Target, an HD domain-containing protein from Pseudoalteromonas: MTITHQQTITQICYLFEQFGYQHYDEICTQYSHAAQCAGLALQQKLSADTVVAAFLHDIGHLIAQQQNLTMTKQGYVNHCELGAIFLKENNFNDAVVSMVSQHVQAKRYLVAKNAGYEQTLSPASTLTLQQQGGPLSLQQANQFSAQPFFEEILQLRELDDCAKDPNMHIEPLSFWLDYLDNYLIS

Starting nanobody, numbered sequentially along its chain: QVQLVESGGGLVQAGGTLKLSCAASGSISGIFMEAWYRQAPGKQRELVASILLEVFTKYADSVKGRFTISKDNAENTLYLRMNSLKPEDTAVYYCKAYIIEEDGVGEYWGQGTQVTVSS

The predicted pose of the binder on its target:
């Protein structure tokens, strides 16, 4: 294990310990949502890249809380972008970075392409859809579906949509930090 | 709009010390990450040290224990103190910042400052 690797784990631990217990929505904390998303990926035997991306996909919200940033139409900091930059600067691979970077665009894509999908969104996800630009246009959807890791990005979005159950078993933070530690070694 | 200007480079003997500065100017609403990178002749640019969210420092393995990154928020200046310099530390050193803007996060680079370590 390199010292750089340990520094990454320490940063993630700090962000979740300080800000992970803020409410994600009316029924979940940010930590609970992250742990449920990663837990579902692990249960479904998805790739380690997808498990890691699921756990970290909303880390940009924790980063924004550290900086006292708020969401507005045009003045908010996009949590996907903050999370993606954090992961890229900590040497996570392109698959993980892309899944985190694009998981909101995946919502916009699915609303545009799949009849009935919008009706399945939680109240929080529906509210933020408009703030995030609404359904993708046809041109935007075509560009989105042609990108690398498109299928993995959609898979992450599906996990994200499912990770809102107050009764779901979740592992403690130490479990996911250990998972990340082993992932970064390999 | 945002400009980063490095200073403090120069020629130094092995074992010596230098302190680099990176002054930021312009309209800065928030800083997500600040970093020092370097590029030796014939090599790729590499991370030397970074500060995330004004709190988390990170160092390349090759400089840990010798280099210290720090920030003066009052002067809006990023520093790199380099101790126990080695010839392999010879490179152009670049300051980088990710700055939070209305439309997203802007990535800014300085022009670079040469550090040369003689044996």
């Amino acid at each position: 294990m390199t010292i750089t690797h340990q520094q990454t784990i320490t940063q993630i631990c700090y962000l979740f310990e300080q800000f992970g217990y803020q409410h994600y929505d009316e029924i979940c904390t940010q930590y609970s949502h992250a742990a449920q998303c990663a837990g579902l990926a692990l249960q479904q035997k998805l790739s380690a890249d997808t498990v890691v991306a699921a756990f970290l996909h909303d880390i940009g919200h924790l980063i924004a809380q550290q900086q006292n940033l708020t969401m507005t139409k045009q003045g908010y900091v996009n949590h996907c972008e903050l999370g993606a930059i954090f992961l890229k600067e900590n040497n996570f691979n392109d698959a993980v970075v892309s899944m985190v970077s694009q998981h909101v665009q995946a919502k916009r894509y699915l609303v545009a392409k799949n009849a009935g999908y919008e009706q399945t969104l939680s109240p929080a996800s529906t509210l933020t859809l408009q703030q995030q630009g609404g359904p993708l246009s046809l041109q935007q959807a075509n560009q989105f579906s042609a990108q690398p890791f498109f299928e993995e990005i959609l898979q992450l979005r599906e996990l994200d949509d499912c990770a809102k159950d107050p009764n779901m078993h979740i592992e403690p933070l130490s479990f996911w930090l250990d998972y990340l530690d082993n992932y970064l070694i390999s | 709009q945002v400009q980063l200007v490095e200073s403090g480079g120069g020629l130094v003997q092995a074992g010596g010390t230098l302190k680099l500065s990176c002054a930021a100017s312009g309209s800065i609403s928030g800083i997500f990450m600040e970093a020092w990178y370097r590029q030796a002749p014939g090599k790729q640019r590499e991370l030397v040290a970074s500060i995330l969210l004004e709190v988390f420092t990170k160092y390349a393995d090759s400089v840990k224990g010798r280099f210290t990154i720090s920030k003066d928020n009052a002067e809006n200046t990023l520093y790199l103190r380099m101790n126990s310099l080695k010839p392999e530390d010879t490179a152009v050193y670049y300051c980088k910042a990710y700055i939070i803007e209305e439309d997203g996060v802007g990535e800014y680079w300085g022009q670079g400052t040469q550090v040369t370590v003689s044996s």

All structures and outcomes here are computed predictions, untested by experiment.

## Candidate 1

What does G30->H + V55->L do to the starting nanobody?

Prediction: It is expected to help, and becomes the incumbent. In CDR1, G30 has no steady contact, whereas histidine hydrogen-bonds to the backbone of target Q67 and rests on target L69. In CDR2, V55 only grazes target Q66, while the longer leucine reaches target Y14. Either change could supply the gain.

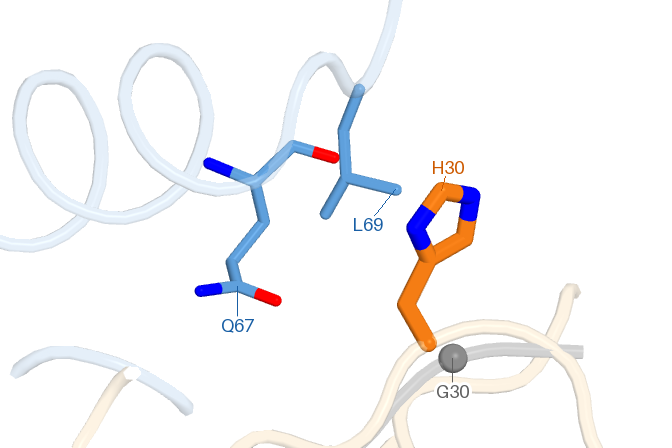
G30->H near target Q67 and L69, with the old side chain gray, the new one orange and target residues blue. These views use one predicted model apiece and draw its polar contacts as dashes; the text follows the consensus of the predictions, so the two can differ.

## Candidate 2

How does H30->Y + M33->L, both in CDR1, compare with the incumbent?

Prediction: It ranks lower. Tyrosine stays against target L69 but drops the hydrogen bond to the target's Q67 backbone. Leucine meets target E89 as methionine does, so the missing bond is the likelier cause.

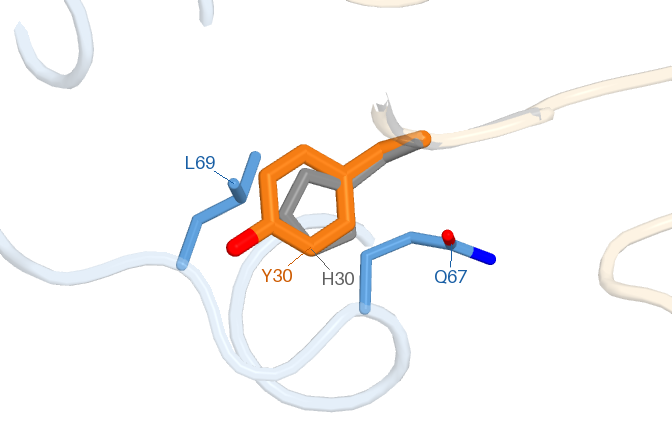
H30->Y beside target Q67 and L69.

## Candidate 3

What follows from F56->S + G104->L?

Prediction: The pair is expected to hurt badly. In CDR2, F56 lies against target Q11 and Y14, a surface that serine is probably too small to cover. Position 104 in CDR3 only skims the target either way, although neighbouring V105 loses its backbone hydrogen bond to target E81.

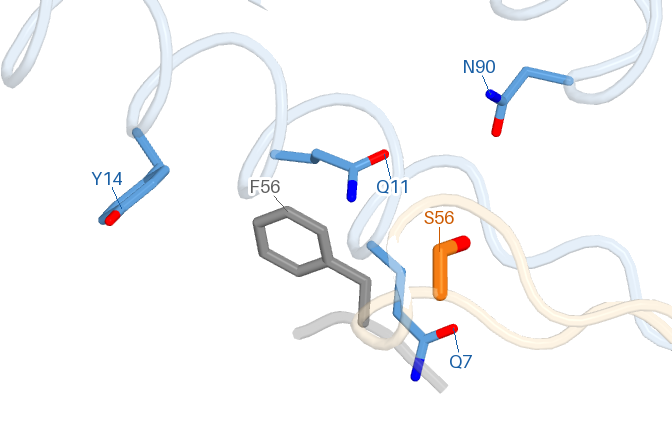
F56->S with target Q7, Q11, Y14 and N90.

## Candidate 4

What about F56->Y + G104->P at the same positions?

Prediction: This candidate ranks far lower. Tyrosine keeps a ring against target Q11 but loses target Y14, and proline only brushes target E81. The added hydroxyl may fit poorly, or proline may constrain CDR3.

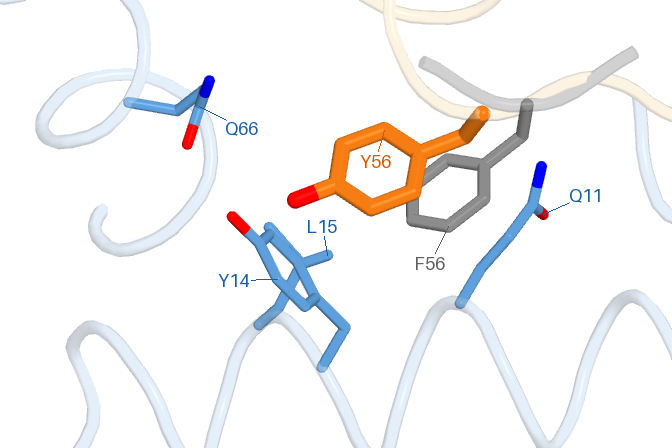
F56->Y among target Q11, Y14, L15 and Q66.

## Candidate 5

How does L53->I + K96->I fare?

Prediction: It is predicted to diminish binding sharply. In CDR3, isoleucine removes the salt bridge from K96 to target E89, a plausible cost. In CDR2, I53 keeps contact with target Q66 and Q67 but gives up L15 and I63. The two effects cannot be separated.

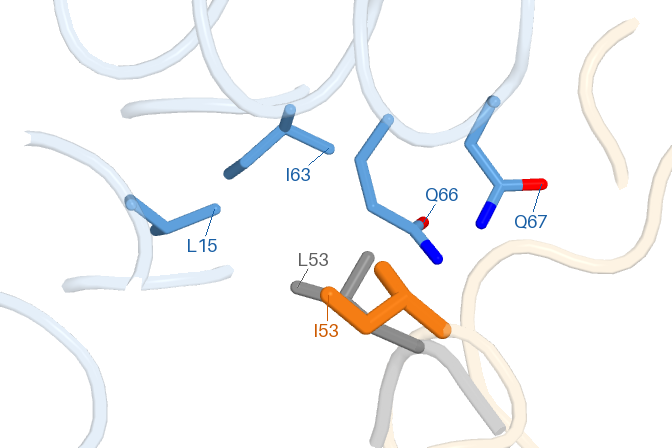
L53->I facing target L15, I63, Q66 and Q67.

## Candidate 6

Does F56->T + Y59->V, both in CDR2, help or hurt?

Prediction: It is expected to hurt. Position 59 gains a backbone hydrogen bond to target Q7, but threonine retains only target Q11. Like serine and tyrosine, it loses target Y14, suggesting that this aromatic contact matters, though each was tried with a second change.

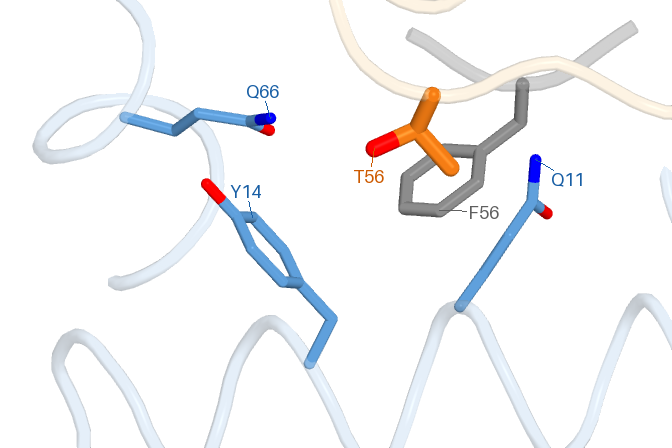
F56->T near target Q11, Y14 and Q66.

## Candidate 7

Where does L55->E + E102->R rank?

Prediction: Far lower than the incumbent. Glutamate hardly reaches target Y14, where leucine sits closely, and a charged group is probably a poor match for that ring. Position 102 in CDR3 stays at the fringe, near target Q74, with either charge.

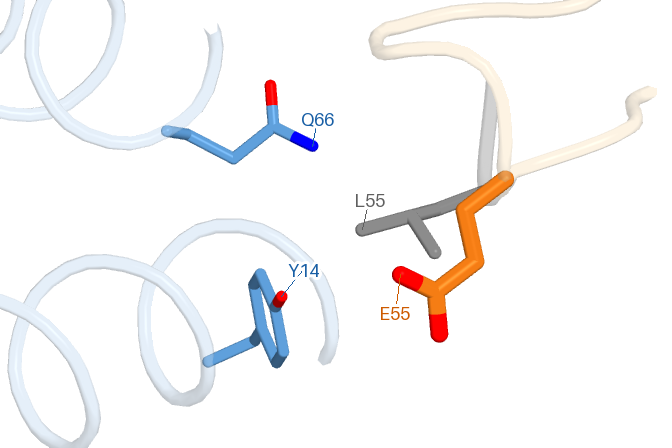
L55->E beside target Y14 and Q66.

## Candidate 8

What is the effect of F32->Y + M33->L in CDR1?

Prediction: The pair is predicted to boost binding and is carried forward. Y32 keeps the ring against target I63 and I85, adds L82, and hydrogen-bonds to the target backbone at L82 and F86. Tyrosine may suit a hydrophobic patch with polar backbone atoms in reach. The gain comes although L33 only grazes target E89, which also loses hydrogen bonds from binder Y37 and Y98. The contacts point to Y32, but neither change is tested alone.

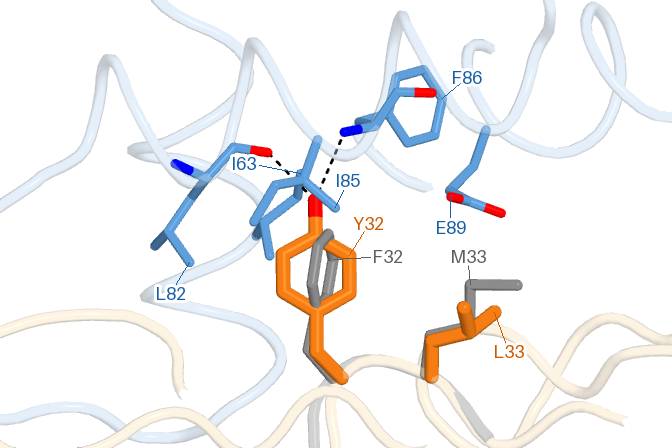
F32->Y + M33->L with target I63, L82, I85, F86 and E89.

## Candidate 9

How does the new incumbent respond to Y98->F + G104->N in CDR3?

Prediction: The result ranks lower. Either ring at 98 lies on target I85, and position 104 remains marginal. Binder I31 loses a backbone hydrogen bond to target Q67, but contacts at the changed positions explain little.

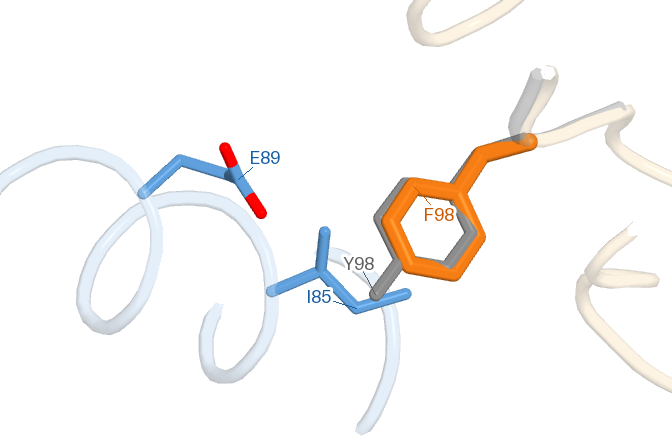
Y98->F near target I85 and E89.

## Candidate 10

What happens with Y32->R + L55->D?

Prediction: These changes are expected to hurt greatly, and the nanobody cannot be placed reliably. In the incumbent, Y32 covers target I63, L82 and I85, while L55 meets target Y14 and Q66. Burying charges there is probably costly, though the new contacts are unknown.

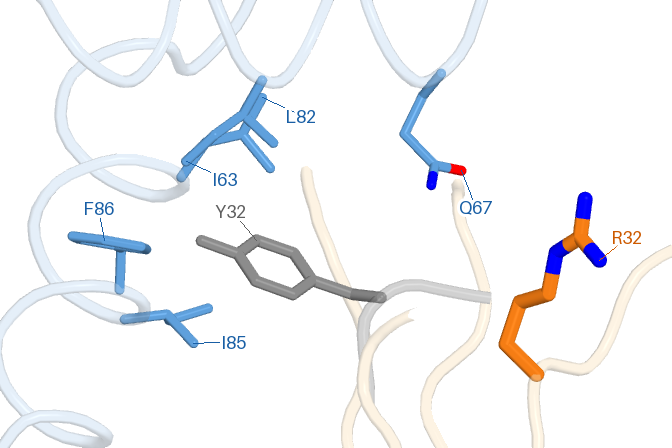
Y32->R, overlaid on the incumbent's pose, with target I63, Q67, L82, I85 and F86.

## Candidate 11

What does H30->Y + Y32->I bring?

Prediction: It ranks far lower, and the pose shifts. Y30 still engages target Q67 and L69. Isoleucine, however, touches only target L82 and loses the hydrogen bonds to the target backbone, suggesting that hydrophobicity alone cannot replace a broad ring at 32.

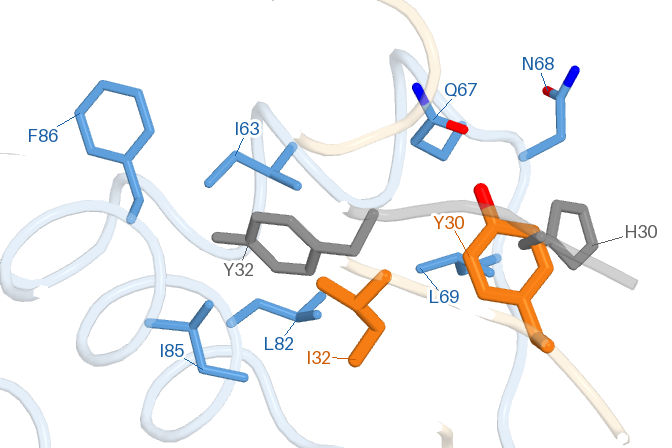
H30->Y + Y32->I amid target I63, Q67, N68, L69, L82, I85 and F86.

## Candidate 12

How does L53->G + E54->D in CDR2 turn out?

Prediction: It ranks higher and becomes the incumbent. Glycine gives up leucine's packing against target I63, Q66 and Q67, and neither acid at 54 makes steady contact. The nanobody shifts, with Y32 gaining packing and a backbone hydrogen bond to target Q67, and H30 bonding to that residue's side chain instead of its backbone. A smaller, more flexible CDR2 may allow this resettling.

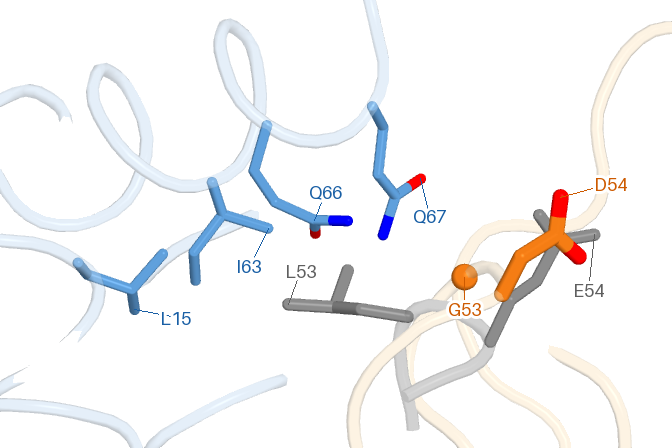
L53->G + E54->D with target L15, I63, Q66 and Q67.

## Candidate 13

What comes of H30->E + G104->E?

Prediction: Binding is predicted to diminish steeply, and no trustworthy pose emerges. The changes remove the histidine that engages target Q67 and L69, and put an acid where glycine grazes target E81. Lost contacts and charge repulsion are both possible causes.

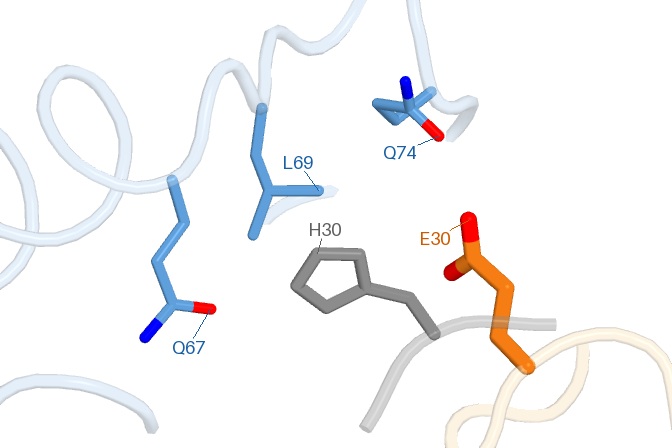
H30->E, overlaid on the incumbent's pose, with target Q67, L69 and Q74.

## Candidate 14

How does Y59->L + E102->L compare?

Prediction: It ranks about level, so the incumbent stays. Position 59 bonds to target Q7 through its backbone, which leucine can do as well. Position 102 loses only a glancing contact with target Y76.

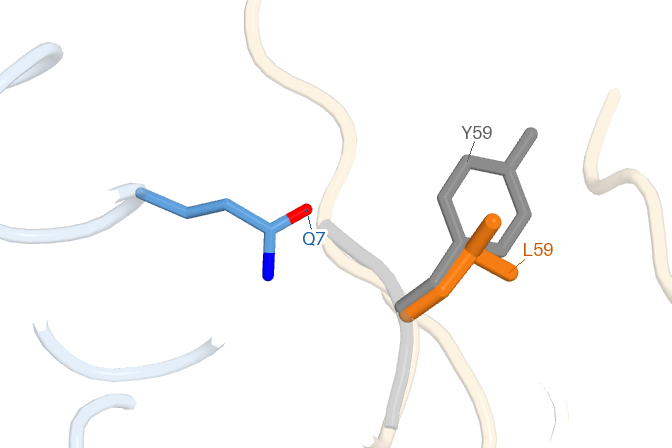
Y59->L beside target Q7.

## Candidate 15

What does L33->F + Y98->W do?

Prediction: Little difference is expected, and the incumbent stands. F33 meets target E89 as leucine does, while W98 preserves tyrosine's packing on target I85 and E89 and its hydrogen bond to the latter. There seems to be room for larger side chains, although binder E107 now lies near the like-charged target E89.

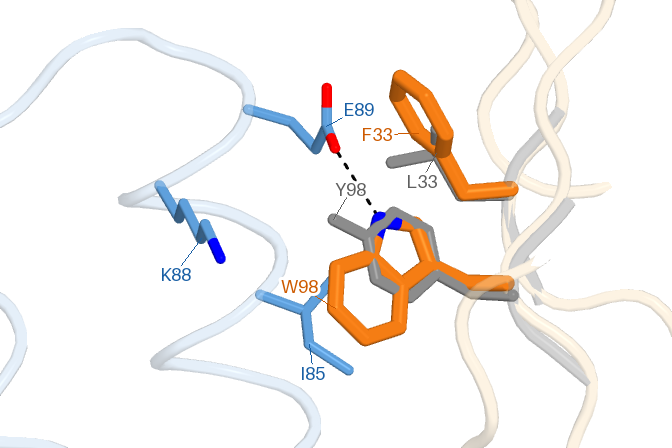
L33->F + Y98->W near target I85, K88 and E89.

## The final design

Which design ranks highest overall?

Prediction: Candidate 12, far above the start. It carries G30->H + F32->Y + M33->L + L53->G + E54->D + V55->L, and its interface is modelled with confidence.

Final sequence: QVQLVESGGGLVQAGGTLKLSCAASGSISHIYLEAWYRQAPGKQRELVASILGDLFTKYADSVKGRFTISKDNAENTLYLRMNSLKPEDTAVYYCKAYIIEEDGVGEYWGQGTQVTVSS

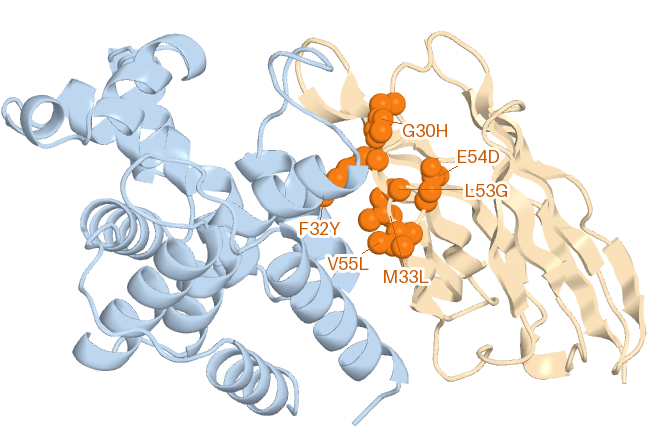
The final complex, with the target pale blue, the binder pale orange and side chains that differ from the start as orange spheres.

## The target's preferences

What does this target want from a binder?

The predictions favor an aromatic ring at binder position 32, preferably tyrosine, against target I63, L82 and I85, and histidine at 30 beside target Q67 and L69. Around target Y14, they favor leucine at binder position 55 and phenylalanine at 56. Target E89 is met by a positive charge from binder K96 and hydrogen bonds from Y37, K58 and Y98. Binder G53 paired with D54 is also favored, while positions 33, 59 and 102 allow some variety, and 98 accepts tryptophan.

Since changes come in pairs, single-position preferences are inferences. The predictions argue against charges at binder position 32, acids at 30 or 55, a smaller side chain in place of the ring at 32 or 56, and removal of K96. They also favor keeping G104, as every candidate replacing it ranks lower despite its slight contact with the target.